Sequence changes in a minibinder against a RelE/StbE family addiction module toxin

The target was a RelE/StbE family addiction module toxin from Verrucomicrobiota, and the binder was a minibinder of 83 residues.

Target sequence: MDFKVIWTPRGLESLRSALEYVAERNPDAAARLGTAILRGVGRLEQFPHLGHVFHKLGRDDVREMPVRPYRVFYRVIEPQRVVYVLTVWHGARQEPDFQGDDIQ

Starting binder sequence: QDFIEEVDSLIDKFEKRLKKLGGSSPSPEFRFLQEKLNKIKAKHLEDKDGDDLEEVLRQLKANFEILNLILDLAEKKKKKKEQ

Predicted starting complex, target first:
Amino acid sequence: MDFKVIWTPRGLESLRSALEYVAERNPDAAARLGTAILRGVGRLEQFPHLGHVFHKLGRDDVREMPVRPYRVFYRVIEPQRVVYVLTVWHGARQEPDFQGDDIQ
Amino acid sequence: QDFIEEVDSLIDKFEKRLKKLGGSSPSPEFRFLQEKLNKIKAKHLEDKDGDDLEEVLRQLKANFEILNLILDLAEKKKKKKEQ
């Protein structure tokens, strides 16, 4: 209620890709992962600072929340009371680049 | 108004699909999806006076896209068990 949580196109596509990848091997695990991600993201409406700052960017408005083995990256825009879900990222991958339109 | 009709359509389509697939003793995934649907219904009633209706509709469409994805996975899980 306090913050609007918005899935960016990249965020939605990355979620779909992650769930499809897991589902090829274990549909039950994919369903559980999907519900865990949505439940965690849902909490950002009330607790937008639940995840910790992604320090690599040198800014404090991009945060990450673990939903193992994935990391959910999101941006908090305090004046607008909005959270943008930026990407769902596998923890074993090289960390994502956030350039240009992702973090204006 | 077209916004309300489109939101109601999204809700109706998902709810019908959820009832068809879930049955009387739904799995944890189906219970989670019903919980999310109920929250969307409640939120829809609260947002009726919003100035940015296009943004609200875009967010709802994205939400239902995700919910349908999880529902697809739950259906696939059910089929795998039946084999």

The structures described here, and every gain or loss in binding, came from computation and not from experiment.

The first design carried E65D, a replacement in the third helix of the binder, and was tested against the starting sequence. It was predicted to be harmless, with no real change in binding. Glu65 had rested against the target's Leu12 and formed a salt bridge with the target's Arg16, whereas Asp65 kept only a slight contact with Arg16. Aspartate has the same charge on a shorter side chain, which probably explains the reduced contact. As this brought no gain, the starting sequence remained the working design.

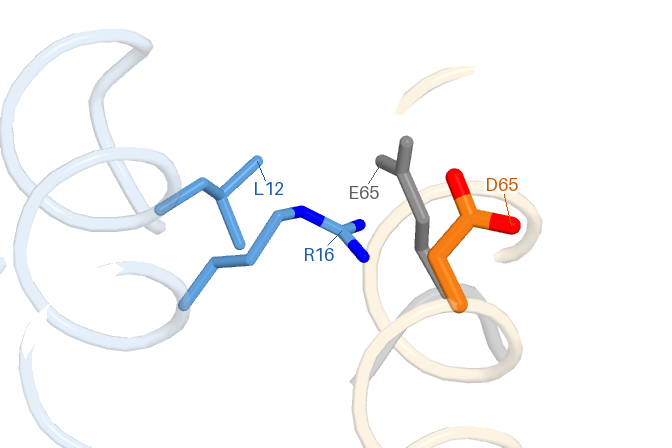
Close-up of E65D, with the old side chain in gray, the new one in orange and the target's Leu12 and Arg16 in blue. Throughout, dashed lines are the polar contacts of just the one model drawn; the description keeps to bonds found in a majority of the models.

The next design combined E6A + A62T + N63L + L73P, with the first replacement in helix 1 and the others in helix 3. Together they were predicted to be severely harmful, and the model no longer placed the binder reliably on the target. Glu6 had made no lasting contact, and Ala62 and Asn63 had only grazed the target's Leu12 and Trp7. Leu73, by contrast, had been buried against the target's Leu19, Ala30 and Ala31. Proline fits poorly within a helix, so L73P may have contributed most, but the four were not separated. The working design was unchanged.

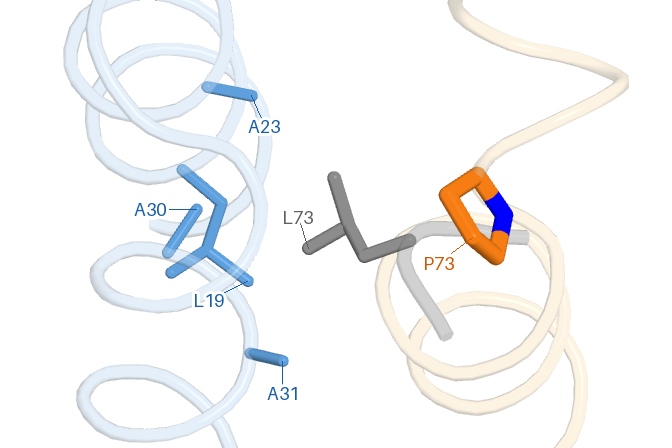
Close-up of L73P, laid onto the earlier design's pose, with the target's Leu19, Ala23, Ala30 and Ala31.

E35L + A62L + N63R + L69D was then tried on the same sequence. This set was predicted to be strongly harmful, again without a dependable placement. Glu35 in helix 2 had no steady partner on the target, and Ala62 and Asn63 had touched it only lightly. Leu69 had covered the target's Leu19 and the side chain of Arg16. An aspartate there would put a charge beside Leu19, a likely cost, although its share of the loss is unknown. The set was dropped.

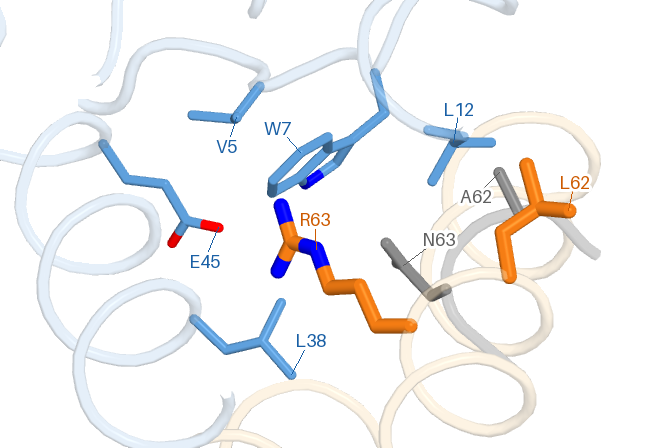
Close-up of N63R and A62L, with the target's Val5, Trp7, Leu12, Leu38 and Glu45.

Another design joined four helix 3 replacements, E54K + Q59F + I70V + L73A. The combination was predicted to be badly harmful, and its position on the target could not be trusted. Glu54 had touched nothing steadily. Gln59 had lain on the target's Ile6, Ile70 on Gly34 and Leu38, and Leu73 on Leu19, Ala30 and Ala31. Valine and alanine are smaller than the residues they replaced, so lost nonpolar contact is a plausible cause, but no single replacement can be blamed. The starting sequence stayed in place.

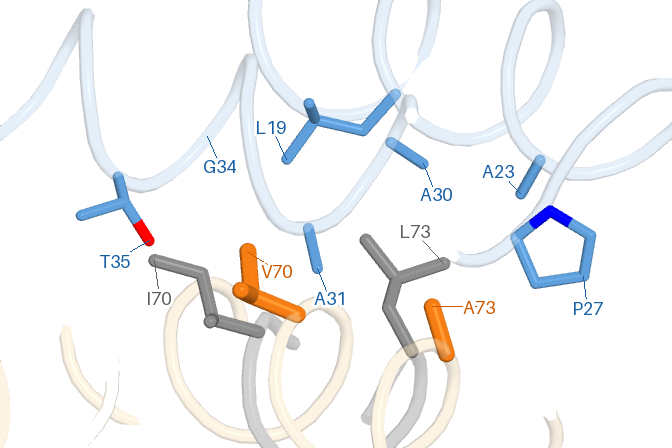
Close-up of I70V and L73A, with the target's Leu19, Ala23, Pro27, Ala30, Ala31, Gly34 and Thr35.

Q1G changed the first residue of the binder, which lies in a loop. It was predicted to be harmless, leaving binding essentially level. Neither Gln1 nor Gly1 made a steady contact with the target, which fits the lack of effect. The replacement was not carried forward.

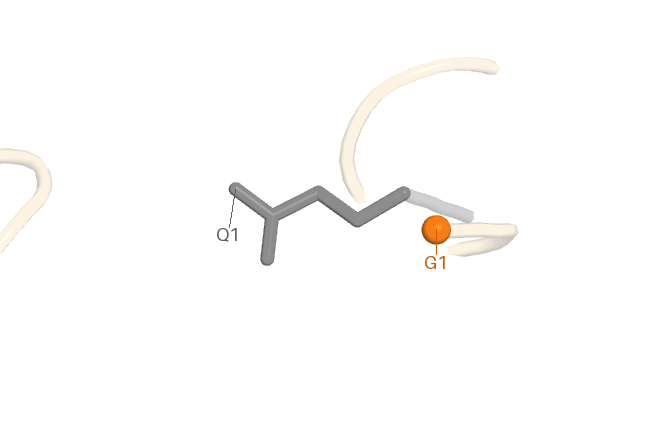
Close-up of Q1G, with the old binder laid onto the new pose and no target residue close enough to be drawn.

The following design paired L60Y + I66L, both in helix 3. The pair was predicted to be helpful and became the working design. Residue 60 had no steady contact with the target before or after. Ile66 had sat among the target's Trp7, Leu12, Leu15 and Leu38, and Leu66 met the same four residues. Leucine and isoleucine are equally nonpolar and alike in size, which suits this pocket, but the contacts do not show where the gain arose or which replacement supplied it.

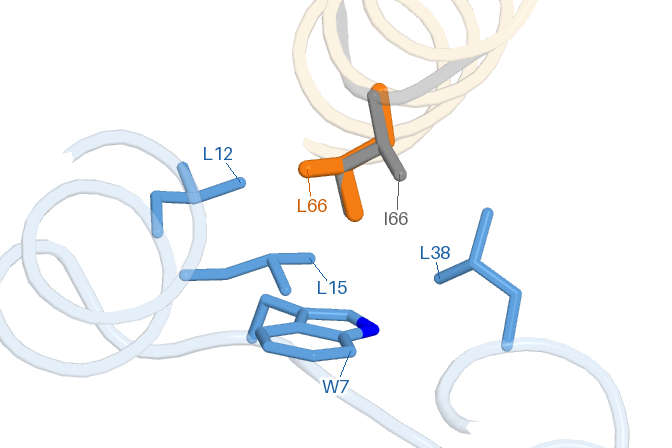
Close-up of I66L, with the target's Trp7, Leu12, Leu15 and Leu38.

Q34I, in helix 2, was then made on the updated sequence. Alone, it was predicted to be severely harmful, and the model lost confidence in how the binder sat. Gln34 had not been touching the target steadily, so the contacts offer no explanation. The replacement turned a polar residue into a nonpolar one, but how that caused the loss remains open. Gln34 was kept.

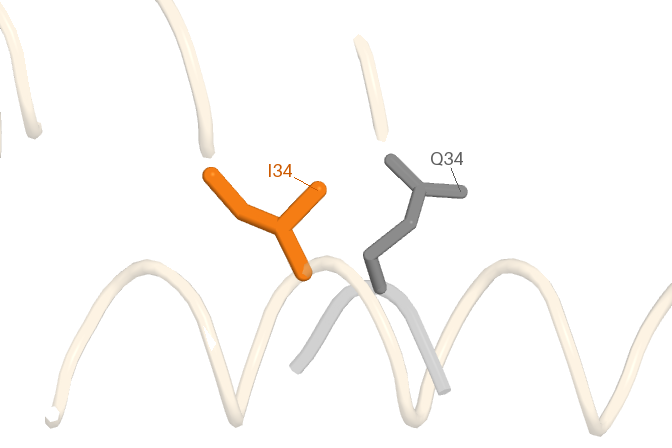
Close-up of Q34I, with no target residue close enough to be drawn.

L66A + L67Q altered two neighboring residues of helix 3. The pair was predicted to be strongly harmful, with no trustworthy arrangement at the interface. Leu66 had filled the space between the target's Trp7, Leu12, Leu15 and Leu38, while Leu67 had only brushed Leu38. Alanine is much smaller than leucine and glutamine is polar, so both changes probably weakened nonpolar contact, in proportions that cannot be told apart. Both leucines were retained.

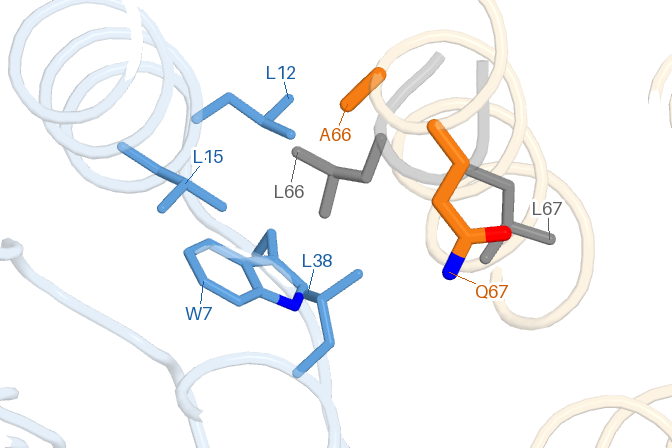
Close-up of L66A and L67Q, laid onto the earlier design's pose, with the target's Trp7, Leu12, Leu15 and Leu38.

A broader set in helix 3 followed: Q59E + L66Y + I70L + K77R. It was predicted to be very harmful, and the binder's placement became uncertain. Before the change, Gln59 had contacted the target's Ile6, Leu66 its nonpolar cluster, Ile70 Gly34 and Leu38, and Lys77 the acidic Asp28. Tyrosine is larger than leucine and carries a polar hydroxyl, so it may have suited the cluster around Trp7 poorly. With four replacements made at once, that remains a suggestion. None was kept.

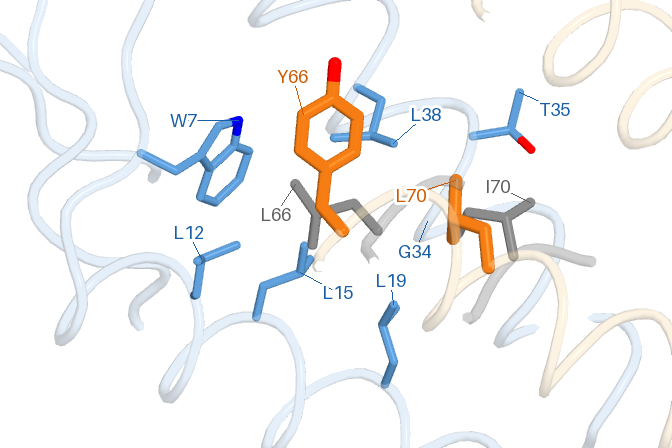
Close-up of L66Y and I70L, with the target's Trp7, Leu12, Leu15, Leu19, Gly34, Thr35 and Leu38.

Q59F was next made by itself. It was predicted to be helpful, and it was added to the working design. Gln59 had rested on the target's Ile6, whereas Phe59 lay against Lys4. A large aromatic ring can cover the long side chain of a lysine, which may account for the gain. The same replacement had appeared earlier in a failed group of four, so that failure probably owed more to its companions.

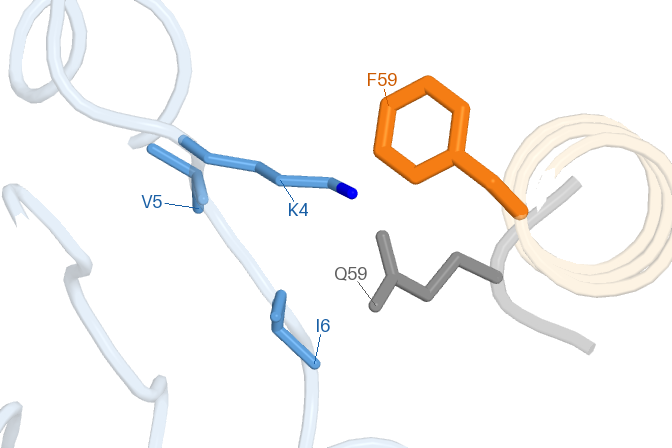
Close-up of Q59F, with the target's Lys4, Val5 and Ile6.

S25D + D49E + N68E + L73A placed two replacements in loops and two in helix 3. The group was predicted to be severely harmful, and no reliable pose was recovered. Ser25, Asp49 and Asn68 had made no steady contact with the target, while Leu73 had covered Leu19, Ala30 and Ala31. The loss of nonpolar bulk at Leu73 is the likeliest reason visible in the contacts, though the group does not prove it. The working design kept all four original residues.

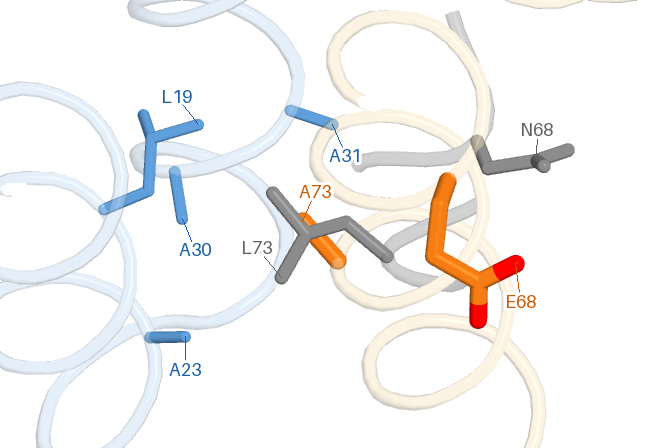
Close-up of L73A and N68E, with the target's Leu19, Ala23, Ala30 and Ala31.

L67R was tested as a single replacement in helix 3. It was predicted to be strongly harmful, and the modelled complex lost its dependable pose. Leu67 had made only a light contact with the target's Leu38. Exchanging a nonpolar side chain for a charged one beside a leucine is probably unfavorable, though so slight a contact hardly explains so large a loss. Leu67 was restored.

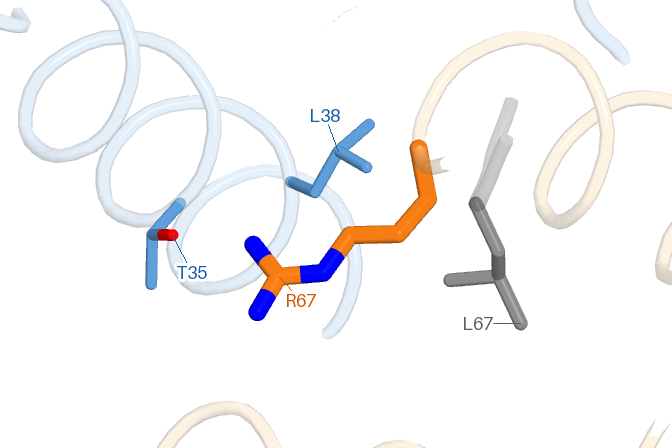
Close-up of L67R, laid onto the earlier design's pose, with the target's Thr35 and Leu38.

S25D + L67R put a loop replacement together with the arginine at position 67. This pair was predicted to be severely harmful, and the binder again had no settled position. Ser25 had been clear of the target. Since L67R had been damaging alone, it probably accounts for much of the loss, and S25D did not rescue it. Neither was adopted.

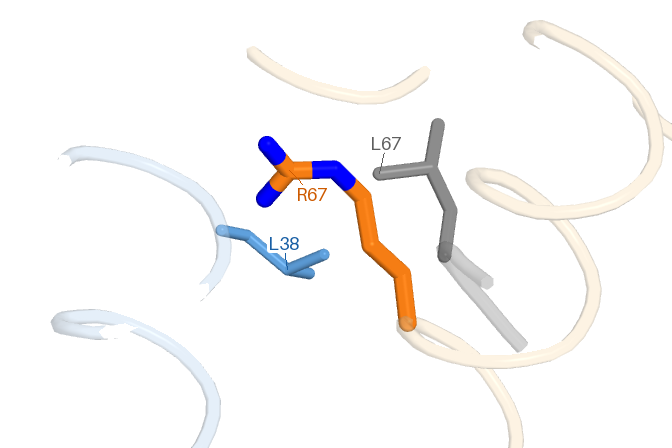
Close-up of L67R from the pair with S25D, with the target's Leu38.

V56T + N63E + L69M + K76L changed four positions along helix 3. Together they were predicted to be helpful, and all four entered the working design. Thr56, like Val56, had no steady contact. Glu63 gained a faint touch on the target's Val5, and Met69 kept the contacts of Leu69 with Leu15 and Arg16. Lys76 had been free of the target, but Leu76 lay on Pro27, where the unchanged Lys80 also made a new contact. Added nonpolar contact at Pro27 may have helped, but the credit belongs to the group.

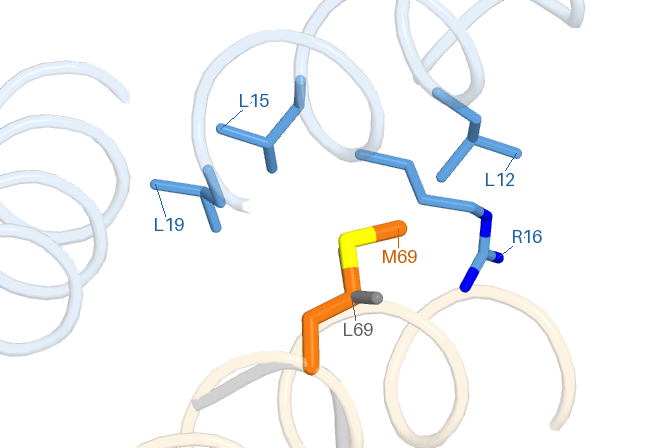
Close-up of L69M, with the target's Leu12, Leu15, Arg16 and Leu19.

F59L + M69W revisited two positions in helix 3. The pair was predicted to be strongly harmful, although both new side chains still met the target. Leu59 moved from Lys4 to Ile6, and Trp69 kept the contacts with Leu15 and Arg16. The binder's Glu65 lost its contact with Leu12. Tryptophan is much bulkier than methionine and may have disturbed its surroundings, but the share of each replacement is unknown. Phe59 and Met69 stayed.

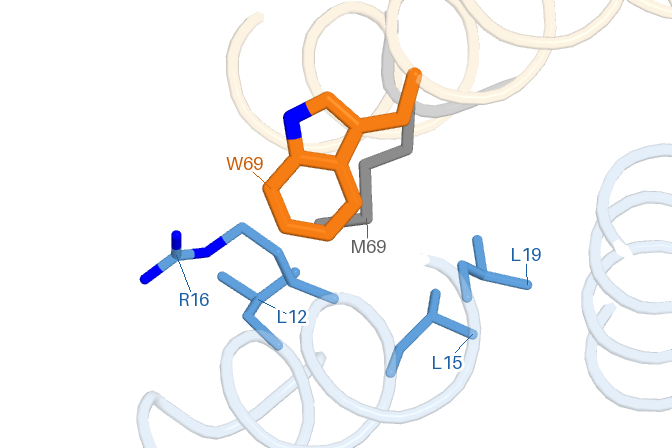
Close-up of M69W, with the target's Leu12, Leu15, Arg16 and Leu19.

E65Q + I70L was made on that same sequence. It was predicted to be harmless, with binding about level. Gln65 lost the salt bridge with the target's Arg16 and kept only light contact with Arg16 and Leu12, as expected for an uncharged side chain. Leu70 kept Gly34 and Leu38 and added Ala31 and Thr35. The wider contact may have offset the weaker one, but the pair cannot show this. The working design was left as it was.

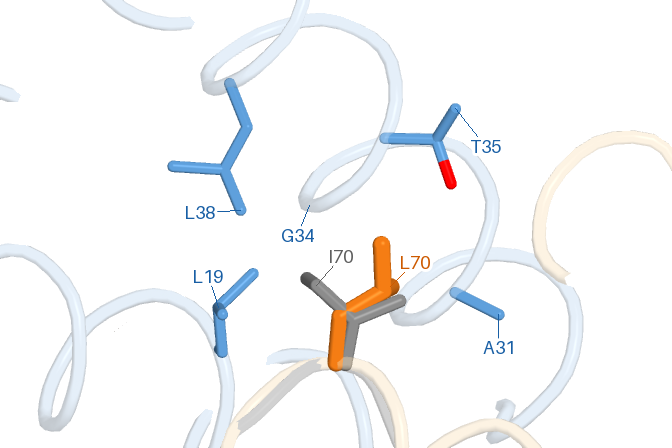
Close-up of I70L, with the target's Leu19, Ala31, Gly34, Thr35 and Leu38.

The best design overall was therefore the one that combined L60Y + I66L, Q59F and V56T + N63E + L69M + K76L. Its binding was predicted to be far better than that of the starting sequence.

Final binder sequence: QDFIEEVDSLIDKFEKRLKKLGGSSPSPEFRFLQEKLNKIKAKHLEDKDGDDLEETLRFYKAEFELLNMILDLAELKKKKKEQ

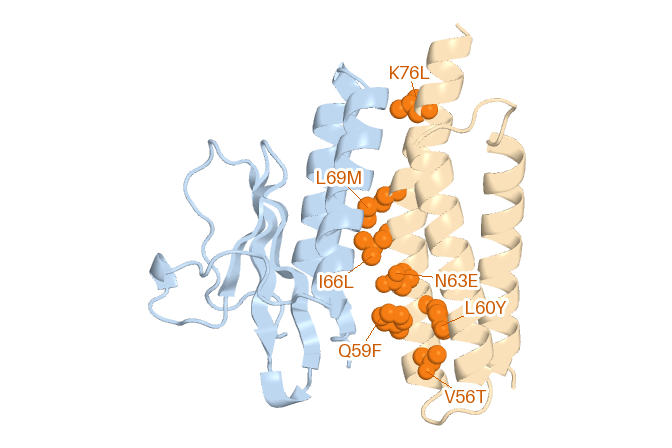
The whole final complex, with the target in pale blue, the binder in pale orange and the side chains that differ from the start shown as orange spheres.

For this target, the predictions favor a binder whose third helix presents a nonpolar face, with charged residues at its edges. At position 66, leucine suits the cluster of Trp7, Leu12 and Leu38, and the sets that placed alanine or tyrosine there failed. Leucine at 73 covers Leu19, Ala30 and Ala31, and every set that replaced it with alanine or proline failed, though never in isolation. Position 69 accepted methionine in a helpful group, while aspartate and tryptophan appeared only in harmful ones. At position 70, isoleucine served well and leucine was tolerated in one pair.

Phenylalanine at 59, beside Lys4, has the clearest support, having helped alone. Leucine at 76, near Pro27, is favored with less certainty. Lys77 is well matched in charge to Asp28. Glu65 pairs with Arg16, but that salt bridge seems dispensable, since aspartate alone and glutamine in a pair were both harmless. The predictions advise against arginine at 67 and isoleucine at 34, even though those positions touch the target little or not at all. A residue without contacts is therefore not always free to change.